The nanobody covered a patch of β-strand residues and neighboring loops, one of them rich in glycine, with a stretch of helix at the margin. This surface belonged to a methyltransferase type 11 domain-containing protein from Actinomycetes. Every structure and every effect on binding described here was computed, and none was measured.

Target sequence: MSALVPRDEVVDTRVVTSEPFGMFEAMYAGAEAGGAEPPWDYGAPRPQFVEWAEAQDLSGGGRPALVIGCGYGADAEFLASLGFLTTAFDFAPTAIAGARRKHPDSQVNYLVADVLHLPREWQGVFDLVVESLTVQSMPPEQHPVAARNIAALVAPEGTLLVLATTREEDSEVKGPPWPLTRAELKEFVDGDLVMRRLERIEGGSWWRAELSRGRERPDASANQAASDP

Starting nanobody, numbered sequentially along the chain: QVQLQESGGGLVQPGSSLRLSCAASGFTFSDYVMAWVRQAPGKGPEWVSSIAPGIGLSWYATSVKGRFSISRDNPSKTLYLQMNSLRPEDSAVYYCARLGRGPRPFAYDYRGQGTQVTVSS

Co-folded model of the target and the binder:
């Protein structure tokens, strides 16, 4: 192992892939050169995430949190502002460079990493994991592995929040993105990490799923909680 | 019984370095986020740095980033804080703290007695 000096360096878990990751990197590079910003990264935390956090008066309390696919970091900065010890990663190096430039005094650890190849020592570390729109940026054949890798990050008694756009079962979509089906949201269930709430929100066009790694049996009404508000 | 014992503080001049240690016992050290928190006279506690269970992830207050380094040695159940380029505003009692698990309003469930760091010319 490295010396007893803490590191906030890039964790090198990457396996470089050419496409579609190259498309996302190109869009961030274009934004950095003064062009159009990526449509998914408008500089504020996701309203669906903020609403969920405010509804429960969420407080970090110095607990570790992770944002997957962080882009320019708005969701990660929001979590840090609530008192979470926040790590955030994206596979696009220029997104991470932009996040660091936009938030130069931030305590957030911004890293380049690949959800398909995360460090083993991250398993069970994070009391809150937020996945927003990242799994759907990958081809569907990768969704089960990505969901499993994300679920493994959740600490005992921790929470996973998943935000995704909706896709009907059996629909064929030529992505990216490949929105998630209801069945794919269930792929985040893993051992004692169970669905607490599964909601269709925004008139049914979004999923918001809350899973918890708990000591209790799953709530038998989890699918009822998935109804639109 | 959870115990945390800090050591390594002292009186030093600005620009000096100190290395703090915290000996832990009574719990599975490697399972917990560990932290350094400091408190100057007449002020509230100030979070300094935290380190994840296992290896590789650490966090720092903006006021100390780049000058302080947190580390842990899980086999010896010891937490460290290397403090470089010390300034008078770093003067405080430094506490080793364990992050409690679960959803709680206060993060730390145990801390030690502290070790005094005084930086003065």

At the start, the binder's Trp47, Ser50 and Trp59 gathered around target Leu85, and Trp59 also hydrogen-bonded to the backbone of target Thr86. Binder Val33 lay against target Pro64, and binder Leu57 against target Trp122 and Phe126. From CDR3, Leu99 and Ala107 covered the target loop from Gly61 to Arg63.

The first mutant, S58Q+P105R, came out ahead in the prediction and became the current lead. In CDR2, Gln58 kept the backbone hydrogen bond that serine had made to target Asn109. In CDR3, Pro105 had lacked a steady partner, whereas Arg105 reached target Ala226 in a shifted pose. The new contact suggested a role for arginine, although neither substitution was tested alone here.

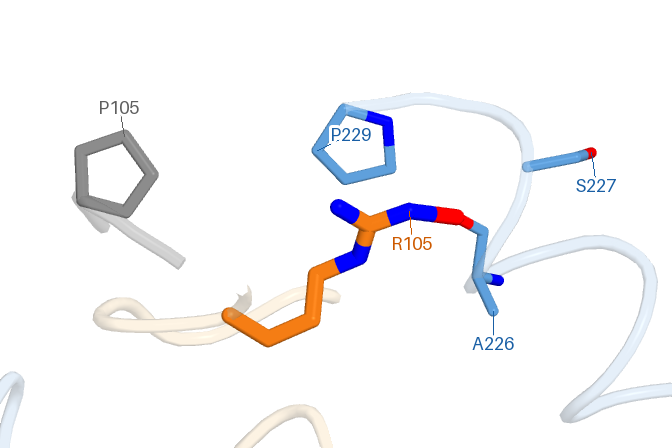
P105R near target Ala226, Ser227 and Pro229, with the old binder laid onto the new pose, the old side chain gray, the new one orange and target residues blue. Only one of the repeated predictions is pictured each time, with dashes for its possible hydrogen bonds; the text follows the consensus of the predictions, so the two can differ.

L57K was strongly disfavored by the calculation. Leu57 in CDR2 had rested against the rings of target Trp122 and Phe126, and with lysine there the binder could not be placed reliably. A charged amine was probably a poor replacement for a branched hydrocarbon on this aromatic surface.

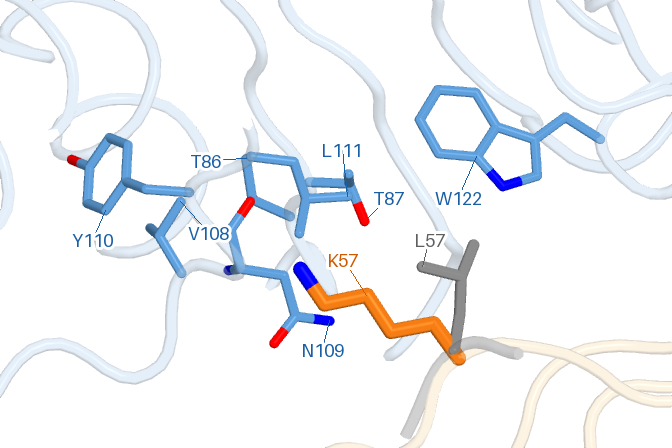
L57K laid onto the earlier pose, with target residues including Thr87, Asn109 and Trp122.

Y32F+S50Y+R105M fell far behind the current lead in the prediction. Binder Tyr32 had made no lasting contact, while Ser50 had touched target Leu85 and Arg105 target Ala226. The mutant gave no trustworthy pose to inspect. A tyrosine at position 50 might have crowded the cluster around Leu85, but the three effects could not be separated.

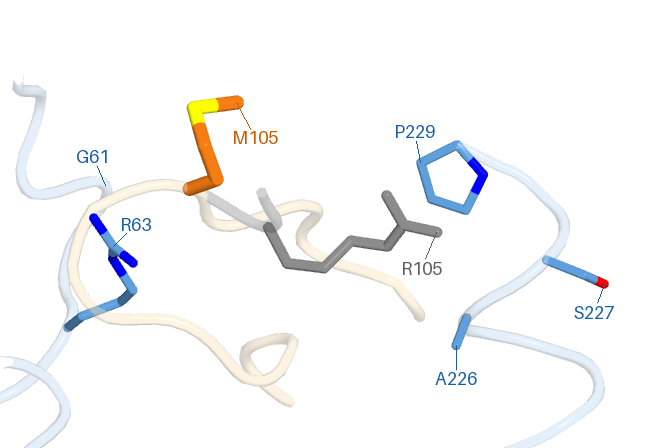
R105M laid onto the earlier pose, with target Gly61, Arg63, Ala226, Ser227 and Pro229.

G54S+Q58S+R105P was inferior by the score. It amounted to the starting sequence with a serine at CDR2 position 54, which now touched target Glu121 and hydrogen-bonded to its backbone, where glycine had made no steady contact. Position 58 again kept its backbone bond to target Asn109, while Pro105 gave up target Ala226 and only grazed Ser59 and Arg63. The new serine contact apparently did not make up for the reversions.

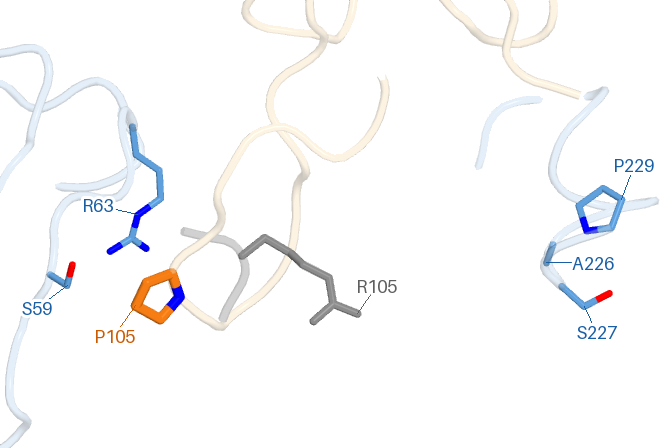
R105P with target Ser59, Arg63, Ala226, Ser227 and Pro229.

The calculation favored F106G, and it was carried forward. Phenylalanine at this CDR3 position had merely brushed target Gly61 and Arg63, and glycine did the same. The pose moved, however, and binder Arg105 now lay against target Glu157 in a salt bridge, despite coming close to the positive charge of target Arg63. Replacing a little-used ring with flexible glycine may have let the loop bring its arginine to the acid.

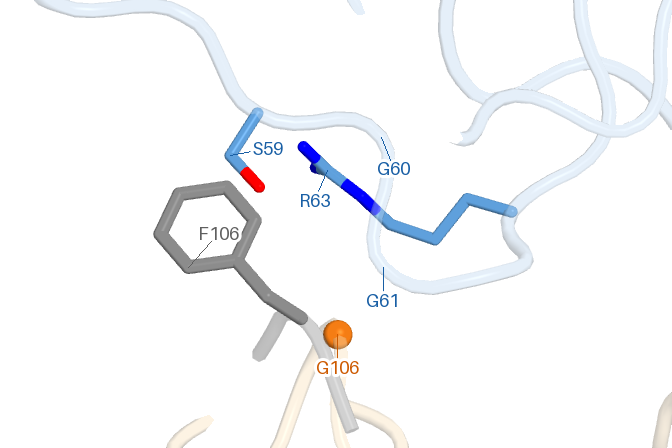
F106G beside target Ser59, Gly60, Gly61 and Arg63.

L57T+L99I came out far behind this new lead in the prediction. Thr57 hydrogen-bonded to target Trp122 but lost leucine's packing against Trp122 and Phe126. Ile99 only skimmed the target loop where Leu99 had fitted against Gly62 and Arg63. As the pose shifted, binder Pro103 met target Glu157 and Arg105 lost its salt bridge. Both new side chains branch close to the backbone and may have lacked leucine's fit, though their shares of the loss were unknown.

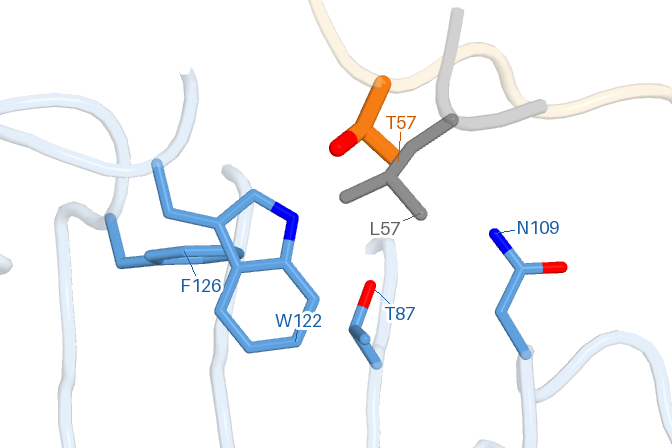
L57T with target Thr87, Asn109, Trp122 and Phe126.

L99A, on its own, was far inferior by the score. Alanine kept none of leucine's contact with target Gly62 and Arg63. The binder moved, gaining a backbone hydrogen bond from Gly102 to target Arg63 and losing the salt bridge to target Glu157. Leucine's bulk therefore seemed to matter for covering the target loop, and perhaps for positioning the rest of CDR3.

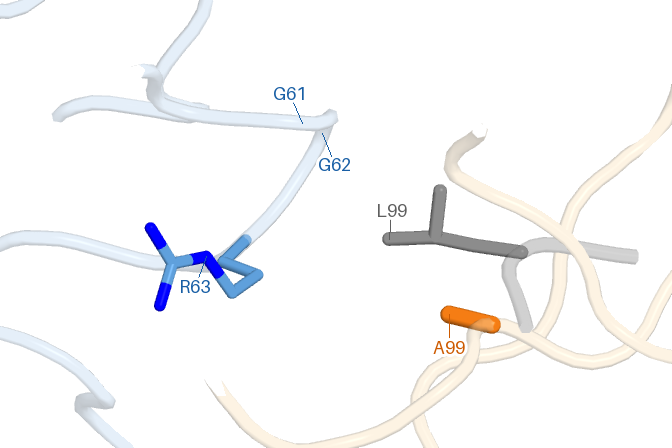
L99A beside target Gly61, Gly62 and Arg63.

R105Y was disfavored by the calculation. Arginine had engaged target Glu157 through packing, a salt bridge and a hydrogen bond to its backbone, whereas tyrosine found no steady partner in the altered pose. Those interactions were presumably worth more than relief from any repulsion by target Arg63.

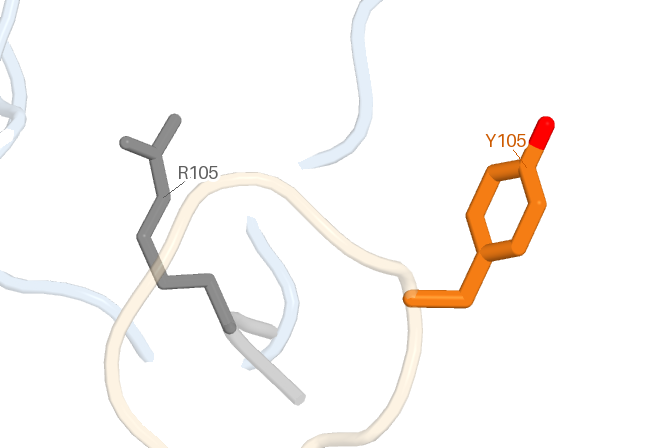
R105Y with the old binder laid onto the new pose and no target residue near enough to be drawn.

With I55L+G106D, the design came out behind in the prediction. Neither isoleucine nor leucine at CDR2 position 55 held a target contact. Asp106 grazed only target Gly61, where glycine had also brushed Arg63, and the shifted pose separated binder Arg105 from target Glu157. Aspartate might have restricted the loop or competed for the neighboring arginine, but its effect was not isolated.

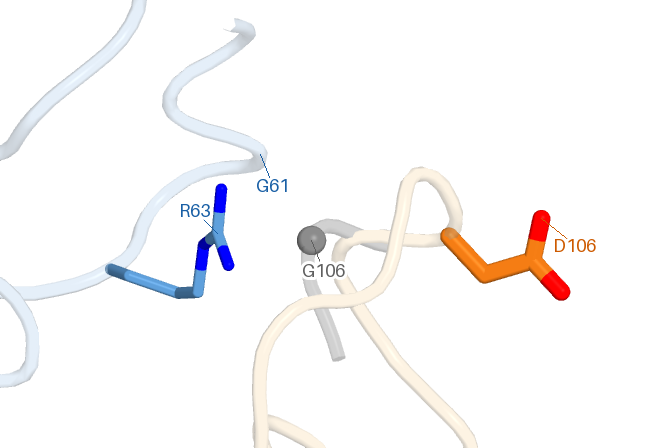
G106D near target Gly61 and Arg63.

I55R+L99D was heavily disfavored by the calculation. Previously idle, position 55 now made a salt bridge with target Glu121 and a backbone hydrogen bond to target Trp122. Asp99, however, kept only a glancing contact with target Gly62 in place of leucine's packing. The pose changed, adding contacts with target Arg63, Thr87 and Asn109 but pulling binder Ser50 off target Leu85. Given the result with L99A, losing leucine was the likelier cause, and the added polar contacts did not rescue the mutant.

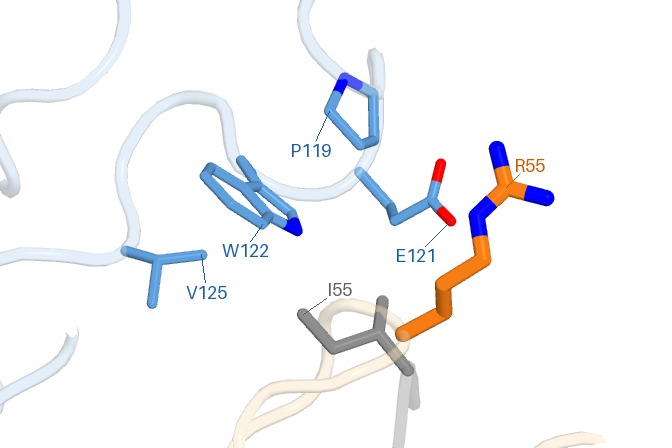
I55R with target Pro119, Glu121, Trp122 and Val125.

By the score, S50G was far inferior to the current lead. Removing this small CDR2 side chain eliminated its contact with target Leu85, and binder Arg105 also lost its packing against target Glu157. Serine probably filled a small space beside the binder's tryptophans, and glycine may also have loosened the local backbone.

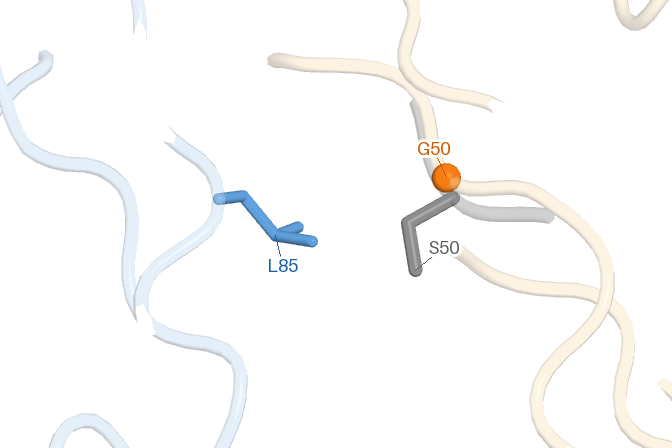
S50G beside target Leu85.

G100A+P103N+A107G proved superior by the score and became the current lead. Within CDR3, position 100 still had no steady contact, and Asn103 lightly touched target Arg63 and Glu157 where proline had brushed Arg215. Ala107 had by then been only grazing target Gly61, but Gly107 formed a hydrogen bond with it, backbone to backbone. In the new pose, binder Arg104 gained a backbone hydrogen bond to target Arg63, while Arg105 left both the Glu157 salt bridge and the like charge of Arg63. A closer main-chain fit plausibly explained the gain, though no single substitution could be credited.

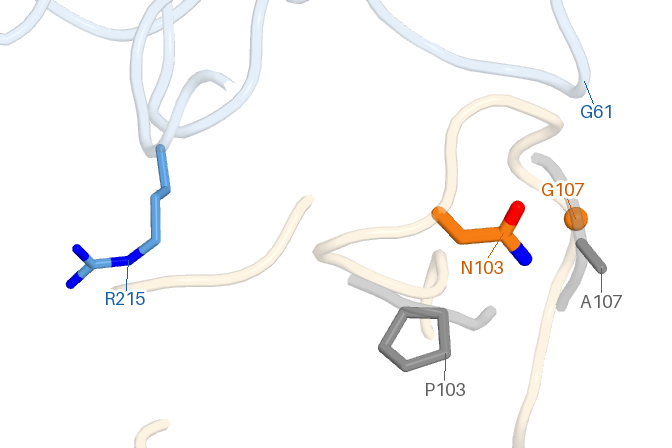
P103N and A107G with target Gly61 and Arg215.

W59Q put the design far behind in the prediction. The CDR2 tryptophan had spanned target Pro64, Leu85 and Thr86 while hydrogen-bonding to the Thr86 backbone, and with glutamine no dependable pose emerged. Glutamine can also donate a hydrogen bond, so the broad indole surface was probably what it failed to replace.

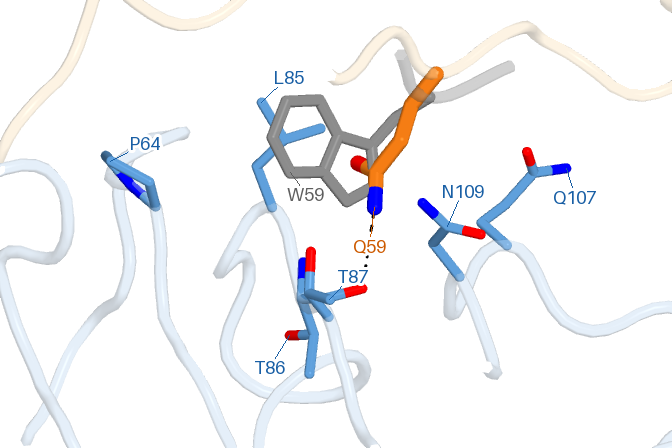
W59Q with target Pro64, Leu85, Thr86, Thr87, Gln107 and Asn109.

The calculation disfavored G102I+Y108W. Despite their size, the new CDR3 side chains stayed as marginal as the old, with position 102 just reaching target Glu157 and position 108 target Gly62. The pose shifted and binder Arg104 gained hydrogen bonds to target Thr159 and the Glu157 backbone, so the contacts did not explain the decline.

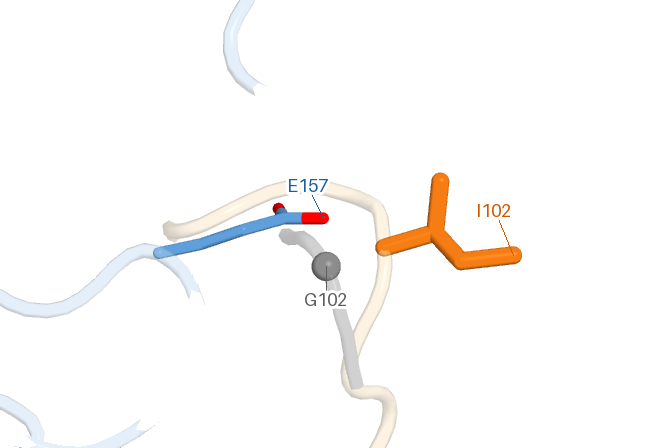
G102I near target Glu157.

The best design overall was thus S58Q+G100A+P103N+P105R+F106G+A107G, which came out far ahead of the start in the prediction and had a confidently modelled interface.

Final sequence: QVQLQESGGGLVQPGSSLRLSCAASGFTFSDYVMAWVRQAPGKGPEWVSSIAPGIGLQWYATSVKGRFSISRDNPSKTLYLQMNSLRPEDSAVYYCARLARGNRRGGYDYRGQGTQVTVSS

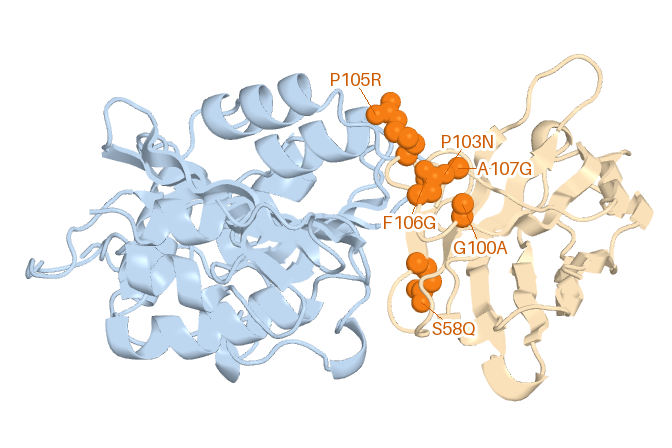
The whole final complex, with the target pale blue, the binder pale orange and side chains that differ from the start as orange spheres.

Against this target, the predictions favored a largely hydrophobic core: binder Trp59, Trp47 and a small Ser50 around target Leu85, Leu57 against target Trp122 and Phe126, and Leu99 over target Gly62 and Arg63. Binder Val33 met target Pro64 and Thr62 bonded to the backbone of target Asp105, although these, like Trp47, were never varied. Position 58 made its backbone bond to target Asn109 with either serine or glutamine.

In CDR3, the favored designs had glycine at 106 and, alongside other substitutions, at 107, with backbone hydrogen bonds to target Gly61 and Arg63. Arginine was preferred at 105, though its partner changed with the pose and ended as the backbone of target Asp57. The calculations argued against polar replacements for Leu57 or Trp59, against trimming Leu99 or Ser50, and against accepting new polar contacts at the rim at the cost of packing in the core.